Q: Which surface of the target does this antibody Fv cover? The target is a putative restriction endonuclease domain-containing protein from Glomus cerebriforme.

Target sequence: MPPLQPGEPDYPRVAPNFVVEIRSDSDSASRVHDKMLDWMIGGVDEAISIDPFTNIVKVYTRDLATNTVTCHEHHNCTRTTRIASQVLPGFVLSLYDILEV

Starting heavy chain (HC) and light chain (LC), each numbered sequentially: VH: DVQLQESGPSLVKPSQTLSLTCSVTGDSDGKLALSWIRKFPGNRLEYMGYVDHDDDTYYNPSLKSRISITRDTSKNQYYLDLNSVTTEDTATYYCANHETFYWGQGTLVTVSA VL: DIVLTQSPATLSVTPGNSVSLSCRASQSVGYNLHWYQQKSHESPRLLIKYAVILDSGIPSRFRGRGRGTRFRLSINSVETEDFGMYFCQQSENLPWTFGGGTKLEIK

The two are predicted to dock like this:
């Protein structure tokens, strides 16, 4: 439970602005893509999908000023690839424990 | 970036085979799946089929086995053959990246006696 | 085959006004619905992929929404370069199918 500052509202439902999904062997790439789009429509600001079977990482962002969704694909990712978050300052996603190459 | 350019004859006589080439340039992982699409006079679009990097193909049943889509990996070229054409096959023919939905510039083919 | 029905067939608009174009599918295509612009004598230009994703280099005044069978393309504050033909395409099933198009023209 995060501590509240005096006068700060309770943490009712500050939706996480950031989501990561790792494709499992029980999900098709298309099904994961649909989930990511559902999250983006639901108000998430950045969603990252990691596909360890194709080594593709997709970064979905939402421009808050225009409410448009974009998607950037990182191909040929390896365990040393690092993906910087656009919404969590200073956070960099490491693929080391996720990808096998 | 991958670029697509169609080429081939602009005029074909009825009953002949229409043969087109899509030339691919730019860096490809060798995993390109390529589609052919045509646009008729009057703006109706028809999906014709694809070939992928494993040489698996799909052909629209509407083309009744008149169609063949092949490729030559050594030349980075993809081919469309449409047999026994009629004037109803007059259209602008496009190749497109099956996965990215980017299209080539298109080439007009007129079928006329 | 999945039938895509676009409406209206023609949209007349004064530059600066906003418009919304419709595409309906005869059965669900999930998010597998894509929007193109095609101007006279040009190849189709991808605008929106997977119903909601703005393609790289496309102005943010274009926005897609929808899931399943009902889809819309919005253009906020239409510019003179936006006039032309717009069509939807589904990639849920083979063969891919295309809408009949909406012509956006100056009022």
């Amino acid at each position: 439970m995060p501590p509240l500052q005096p006068g700060e509202p309770d943490y009712p439902r500050v939706a996480p602005n950031f989501v990561v999904e790792i494709r499992s062997d029980s999900d098709s790439a298309s099904r994961v893509h649909d989930k990511m789009l559902d999250w983006m429509i639901g108000g998430v600001d950045e969603a990252i999908s990691i596909d360890p079977f194709t080594n593709i990482v997709k970064v979905y962002t939402r421009d808050l000023a225009t409410n448009t969704v974009t998607c950037h694909e990182h191909h040929n990712c390896t365990r040393t690839t690092r993906i910087a978050s656009q919404v969590l300052p200073g956070f960099v996603l490491s693929l080391y424990d996720i990808l096998e190459v | 970036d991958v670029q697509l350019q169609e080429s081939g004859p602009s005029l074909v006589k009825p009953s002949q085979t229409l043969s087109l080439t899509c030339s691919v340039t730019g860096d490809s992982d060798g995993k390109l799946a390529l589609s052919w699409i045509r646009k008729f006079p009057g703006n109706r679009l028809e999906y014709m089929g694809y070939v992928d990097h494993d040489d698996d193909t799909y052909y629209n049943p509407s083309l009744k086995s008149r169609i063949s889509i092949t490729r030559d990996t050594s030349k980075n070229q993809y081919y469309l053959d449409l047999n026994s054409v009629t004037t109803e096959d007059t259209a602008t023919y496009y190749c497109a990246n099956h996965e990215t939905f980017y299209w080539g510039q298109g080439t007009l083919v007129t079928v006329s006696a | 085959d999945i039938v895509l029905t676009q409406s209206p067939a023609t949209l007349s608009v004064t530059p600066g006004n906003s418009v919304s174009l419709s595409c309906r599918a005869s059965q669900s295509v999930g998010y597998n619905l894509h929007w193109y612009q095609q101007k006279s004598h040009e190849s189709p230009r991808l605008l929106i992929k997977y119903a909601v994703i703005l393609d790289s280099g496309i102005p943010s005044r274009f926005r897609g929404r929808g899931r399943g069978t009902r889809f819309r393309l919005s253009i906020n504050s239409v510019e003179t370069e936006d006039f032309g033909m717009y069509f939807c395409q589904q990639s849920e099933n083979l063969p891919w199918t295309f809408g009949g198009g909406t012509k956006l023209e100056i009022k």

A: It covers a helix and a neighbouring strand, mainly through its LC. On the target helix, LC Tyr31 lies against Asp34, Leu37 and Asp38, hydrogen bonding to Asp38, which also forms a salt bridge with LC Arg67. LC Tyr50 meets target His33, while LC Val52, Ile53 and Leu54 run from the helix onto the strand. All structures and effects on binding here come from computation, not experiment.

Q: Does HC T100E with LC V52A reduce affinity for the target?

A: Yes, predicted affinity falls sharply, and the mutant cannot be placed reliably. LC Val52 rests on target Leu37 and Ile41, which alanine may be too short to cover. HC Thr100 has no steady contact, but either replacement could be responsible.

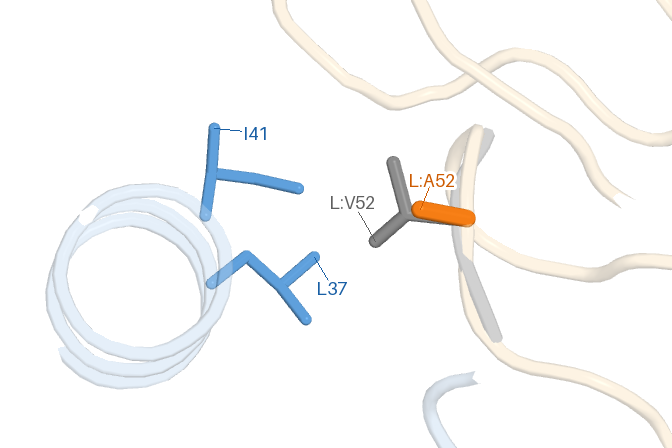
LC V52A on the earlier pose near target Leu37 and Ile41, with the old side chain gray, the new one orange and target residues blue. Here and below, any dashes link polar atoms that lie close in one sampled model; a bond that most other predictions lack is treated as absent in the text.

Q: Does LC Y31N with LC I53F bind more tightly or more loosely than the current lead?

A: Far more loosely, the prediction says, with no dependable pose. Asparagine lacks the ring that Tyr31 lays on the helix. Phenylalanine may crowd the spot where Ile53 meets target Leu37, Val69, Thr70 and Cys71. Their effects cannot be separated.

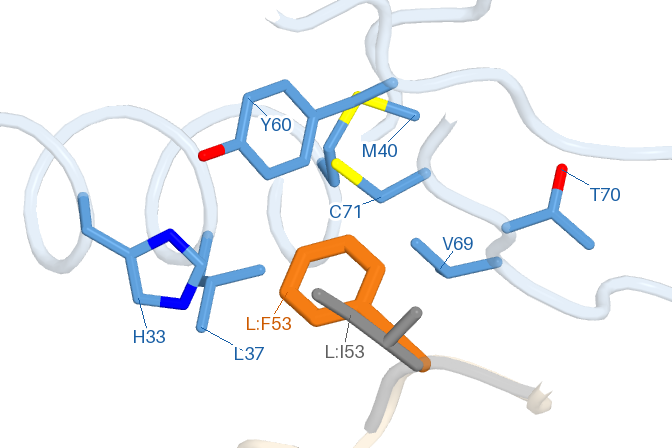
LC I53F on the earlier pose, near target Leu37, Val69 and Cys71.

Q: Does LC Y31W with LC L54Q weaken binding?

A: Yes, greatly in the model, and the pose becomes uncertain. Tryptophan lacks tyrosine's hydroxyl. LC Leu54 touches target Thr68 and makes a backbone hydrogen bond with Val69; glutamine could keep that bond in principle, but is more polar. Either might matter.

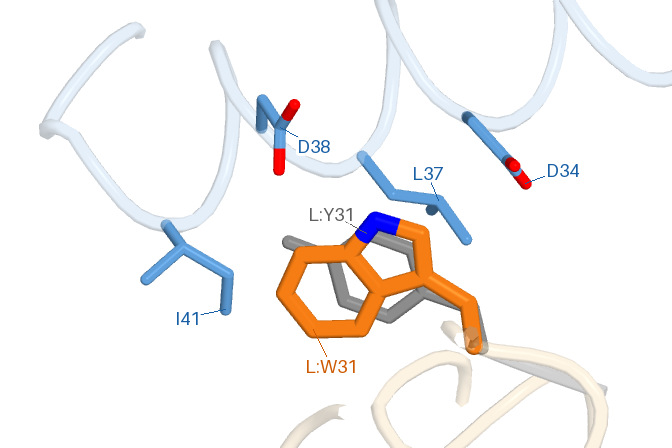
LC Y31W on the earlier pose, near target Asp34, Leu37 and Asp38.

Q: What is the effect of LC Y31K with LC I53P?

A: Negative, and strongly so, with no clear binding mode predicted. Lysine might suit the target's aspartates, but it gives up the ring. Proline would cover less than Ile53 and could distort the backbone beside the Leu54 hydrogen bond.

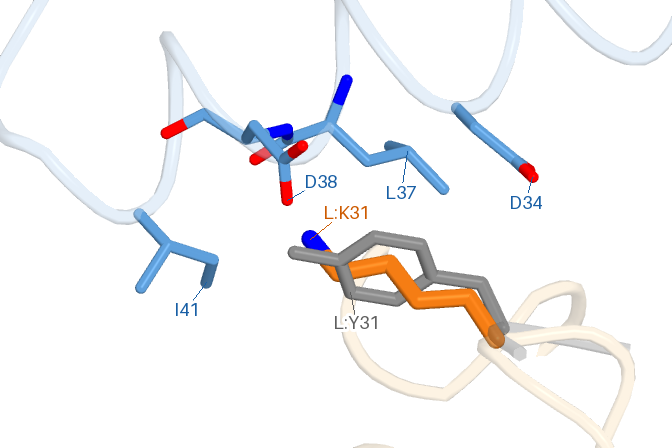
LC Y31K on the earlier pose, near target Asp34 and Asp38.

Q: Does LC Y31R with LC V52I reduce affinity?

A: Yes, computed affinity drops steeply, leaving the contacts uncertain. Isoleucine adds just one carbon against target Leu37 and Ile41, whereas arginine swaps an aromatic ring for a flexible, charged chain. The latter is the likelier cause, though it is not isolated.

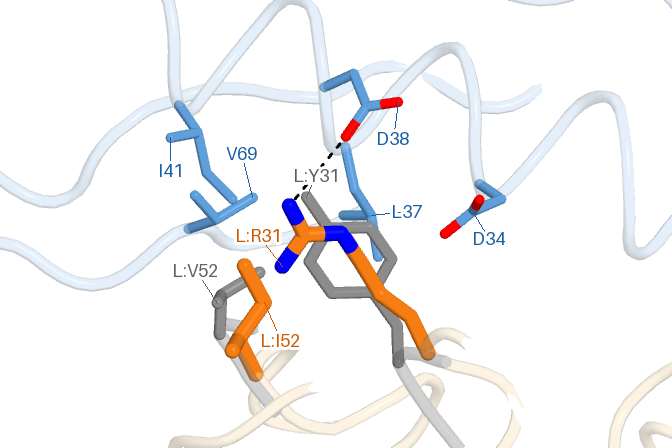
LC Y31R and V52I, near target Asp34, Leu37, Asp38 and Ile41.

Q: Is binding tighter or looser with HC D29N and LC V52A?

A: Much looser in the prediction, without a trustworthy pose. HC Asp29 only grazes target His75 and Asn76. V52A has now accompanied two different HC replacements with the same result, which points to lost hydrophobic packing without proving it.

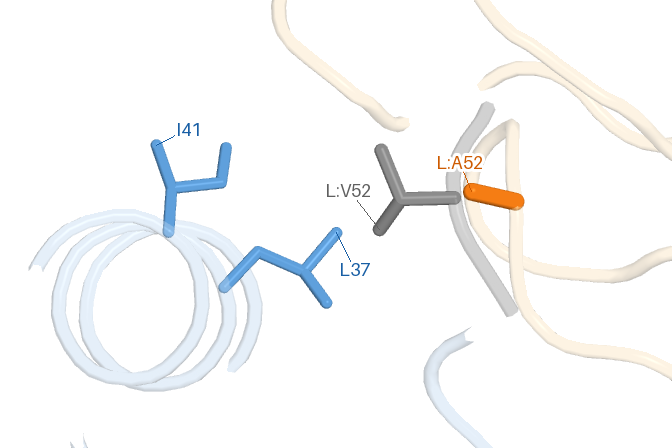
LC V52A, near target Leu37 and Ile41.

Q: Does HC L32F weaken binding?

A: No, predicted binding looks about the same. Neither leucine nor phenylalanine keeps in touch with the target from this position, so the added bulk has nothing there to press against. The current lead remains the starting design.

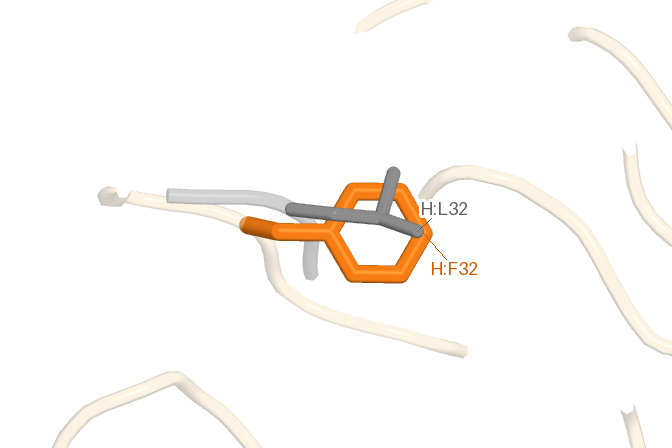
HC L32F, with no target residue close enough to draw.

Q: What do LC Y50P and LC I53H do to binding?

A: They harm it, heavily according to the model, which finds no convincing placement. Proline removes the ring that meets target His33, and histidine brings a polar ring to the largely hydrophobic site of Ile53. Either could explain the loss.

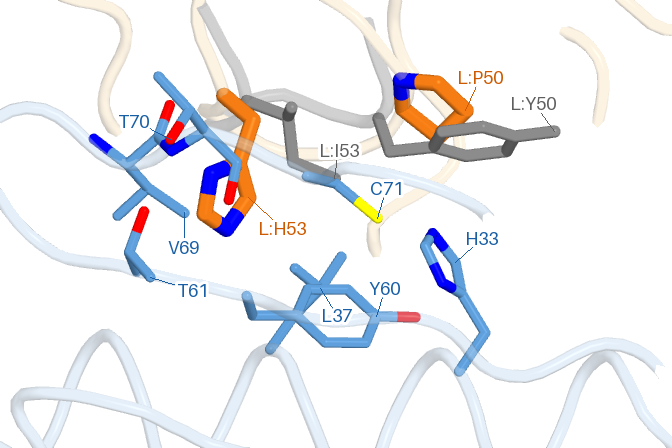
LC Y50P and I53H on the earlier pose, near target His33, Leu37 and Val69.

Q: Does LC Y31W alone reduce affinity?

A: Yes, expected affinity is far lower and the pose is doubtful. Y31W therefore does its damage without L54Q. Aromatic character is apparently not enough: the larger ring may fit the helix poorly, and it has no hydroxyl to offer target Asp38.

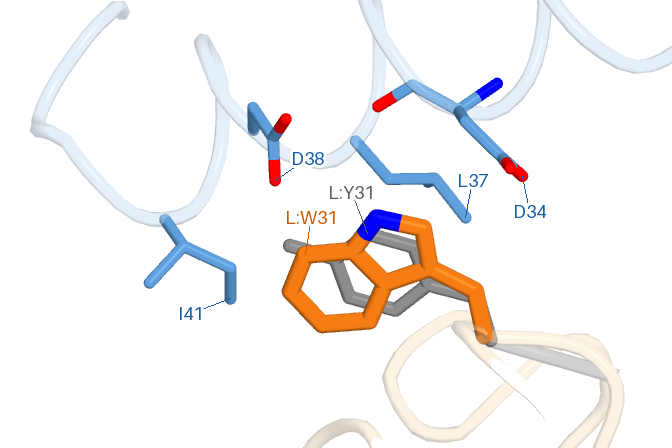
LC Y31W on the earlier pose, near target Leu37, Asp38 and Ile41.

Q: Does HC G30N with HC E99S bind more tightly or more loosely than the current lead?

A: More tightly, as modelled. Neither position has a steady target contact before or after, so the contacts do not explain the gain, and neither replacement can take the credit alone. Both are carried forward in the current lead.

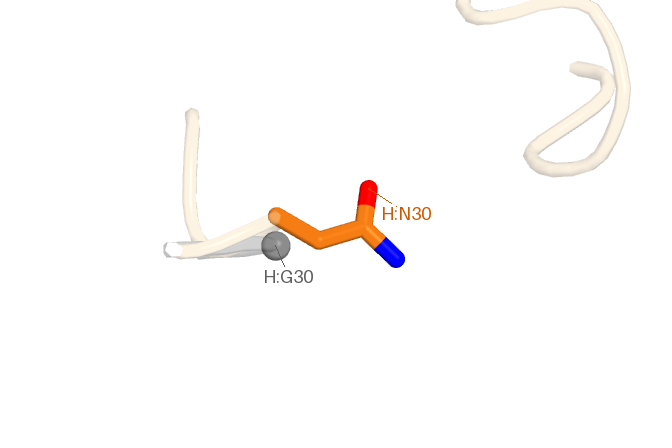
HC G30N, with no target residue close enough to draw.

Q: Does LC Y31G weaken binding?

A: Yes, severely in the prediction, and no pose is credible. In the current lead, Tyr31 spans target Asp34, Leu37, Asp38 and Ile41. Glycine can supply neither that packing nor the side-chain hydrogen bond. Together with the tryptophan result, this suggests a need for tyrosine's particular shape and hydroxyl.

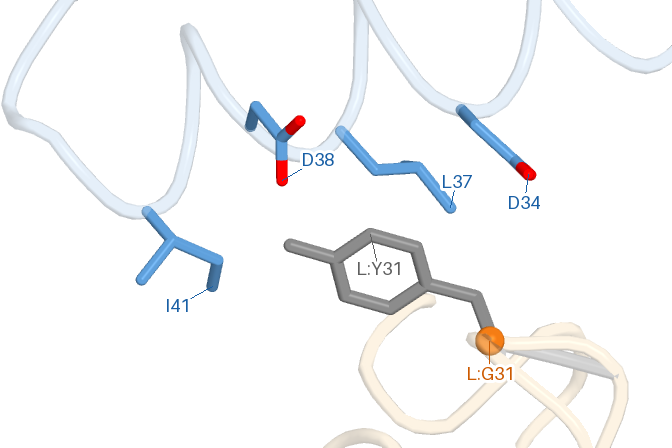
LC Y31G on the earlier pose, near target Asp34, Leu37, Asp38 and Ile41.

Q: What is the verdict on LC I53L?

A: Positive, by prediction. Leucine touches the same target residues as isoleucine does in the current lead: Leu37, Tyr60, Val69, Thr70 and Cys71. It is equal in size and branches one carbon farther from the backbone, so it probably fits between helix and strand more comfortably. The replacement is kept.

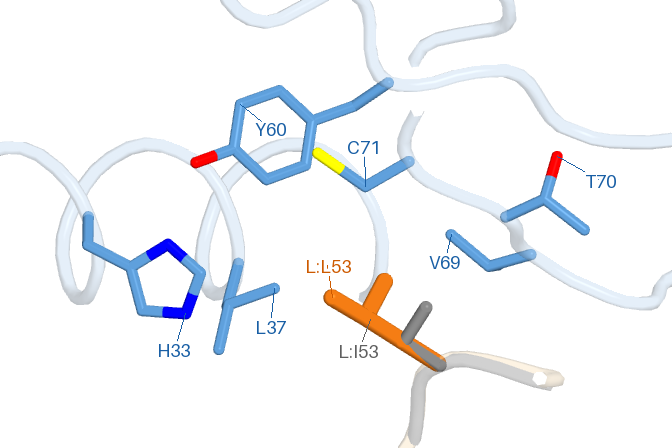
LC I53L, near target Leu37, Tyr60, Val69, Thr70 and Cys71.

Q: Does HC H53S with LC V52I reduce affinity?

A: No, predicted affinity increases. In the design this mutant comes from, LC Val52 reaches only target Ile41; isoleucine reaches Leu37 as well. HC position 53 has no lasting contact either way. Fuller hydrophobic packing is a plausible reason, though the pair is not separated. It also strengthens the suspicion that Y31R caused the earlier loss alongside V52I. Both replacements join the current lead.

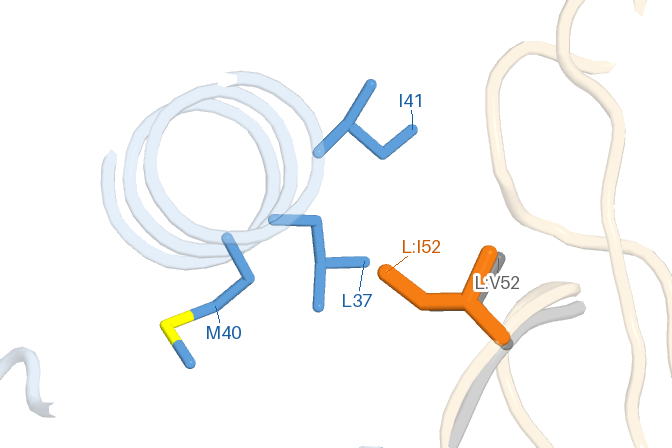
LC V52I, near target Leu37, Met40 and Ile41.

Q: Is LC I52D with LC L54F a tighter or a looser binder?

A: A far looser one in the model, with its placement unresolved. Aspartate would put a charge against target Leu37 and Ile41, where nothing compensates for its lost water. Phenylalanine adds bulk by target Thr68 and might disturb the backbone pairing with Val69. The blame cannot be divided.

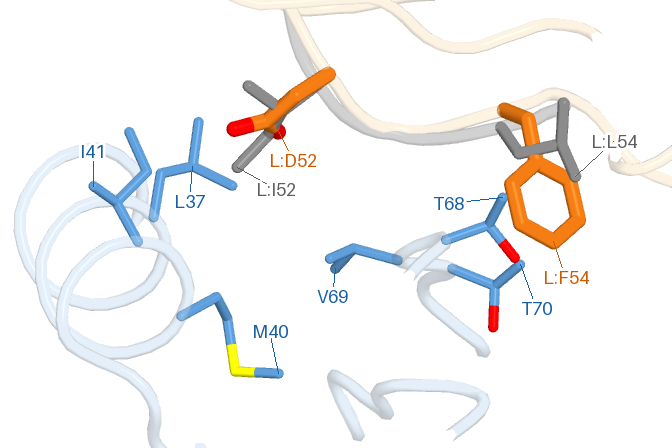
LC I52D and L54F on the earlier pose, near target Leu37, Ile41, Thr68 and Val69.

Q: Does LC L53R weaken binding?

A: Yes, modelled binding is much weaker, and the new contacts cannot be trusted. Leu53 sits among target Leu37, Tyr60, Val69, Thr70 and Cys71. Arginine is probably too long and too highly charged for that site, which offers it no acidic partner.

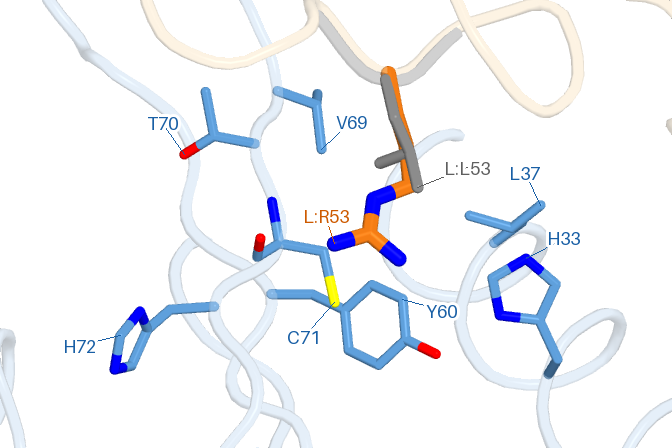
LC L53R on the earlier pose, near target Leu37, Tyr60, Val69 and Cys71.

Q: What is the effect of LC L53Y?

A: Negative, by a wide predicted margin, with no secure pose. Tyrosine is uncharged, so avoiding charge is not sufficient here. Its rigid ring and hydroxyl likely overfill the space that leucine occupies between target Leu37 and the strand.

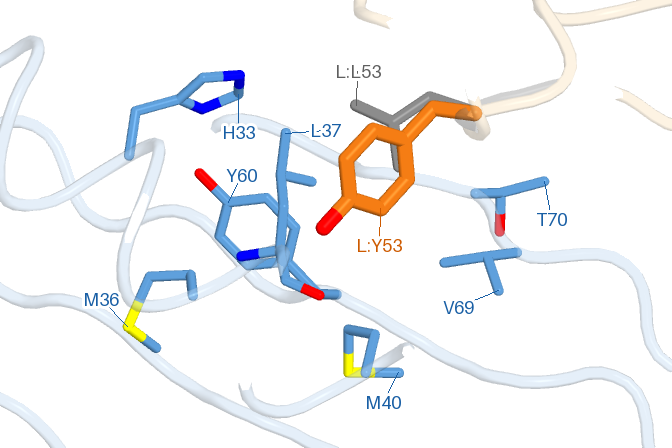
LC L53Y on the earlier pose, near target Leu37, Met40, Tyr60 and Val69.

Q: Which design is best overall?

A: The one carrying HC G30N, H53S and E99S with LC V52I and I53L. It is predicted to bind far better than the start, and its modelled interface is confident.

Final sequences: VH: DVQLQESGPSLVKPSQTLSLTCSVTGDSDNKLALSWIRKFPGNRLEYMGYVDSDDDTYYNPSLKSRISITRDTSKNQYYLDLNSVTTEDTATYYCANHSTFYWGQGTLVTVSA VL: DIVLTQSPATLSVTPGNSVSLSCRASQSVGYNLHWYQQKSHESPRLLIKYAILLDSGIPSRFRGRGRGTRFRLSINSVETEDFGMYFCQQSENLPWTFGGGTKLEIK

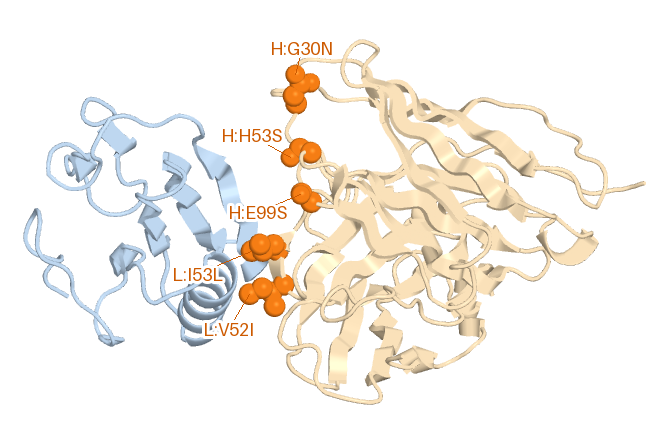
The whole final complex, with the target pale blue, the binder pale orange and side chains that differ from the start as orange spheres.

Q: What does this target want from a binder?

A: The predictions favor tyrosine at LC 31, lying along the target helix and hydrogen bonding to Asp38. They favor medium-sized aliphatic side chains over target Leu37: leucine at LC 53, reaching toward Tyr60 and the strand, and, less certainly, isoleucine at LC 52, which also covers Ile41.

Around that core, LC Leu54 touches target Thr68 and pairs its backbone with Val69, LC Tyr50 meets His33, and LC Arg67 forms the salt bridge with Asp38. LC Ser60 and Arg63 rest on target Thr66 and Asn67. None of these is tested singly, and the retained HC replacements make no steady contact.

The predictions argue against replacing LC Tyr31, even with another aromatic, and against long charged or bulky aromatic side chains at LC 53. On evidence from paired replacements only, they also discourage shrinking or charging LC 52 and putting proline at LC 50 or 53.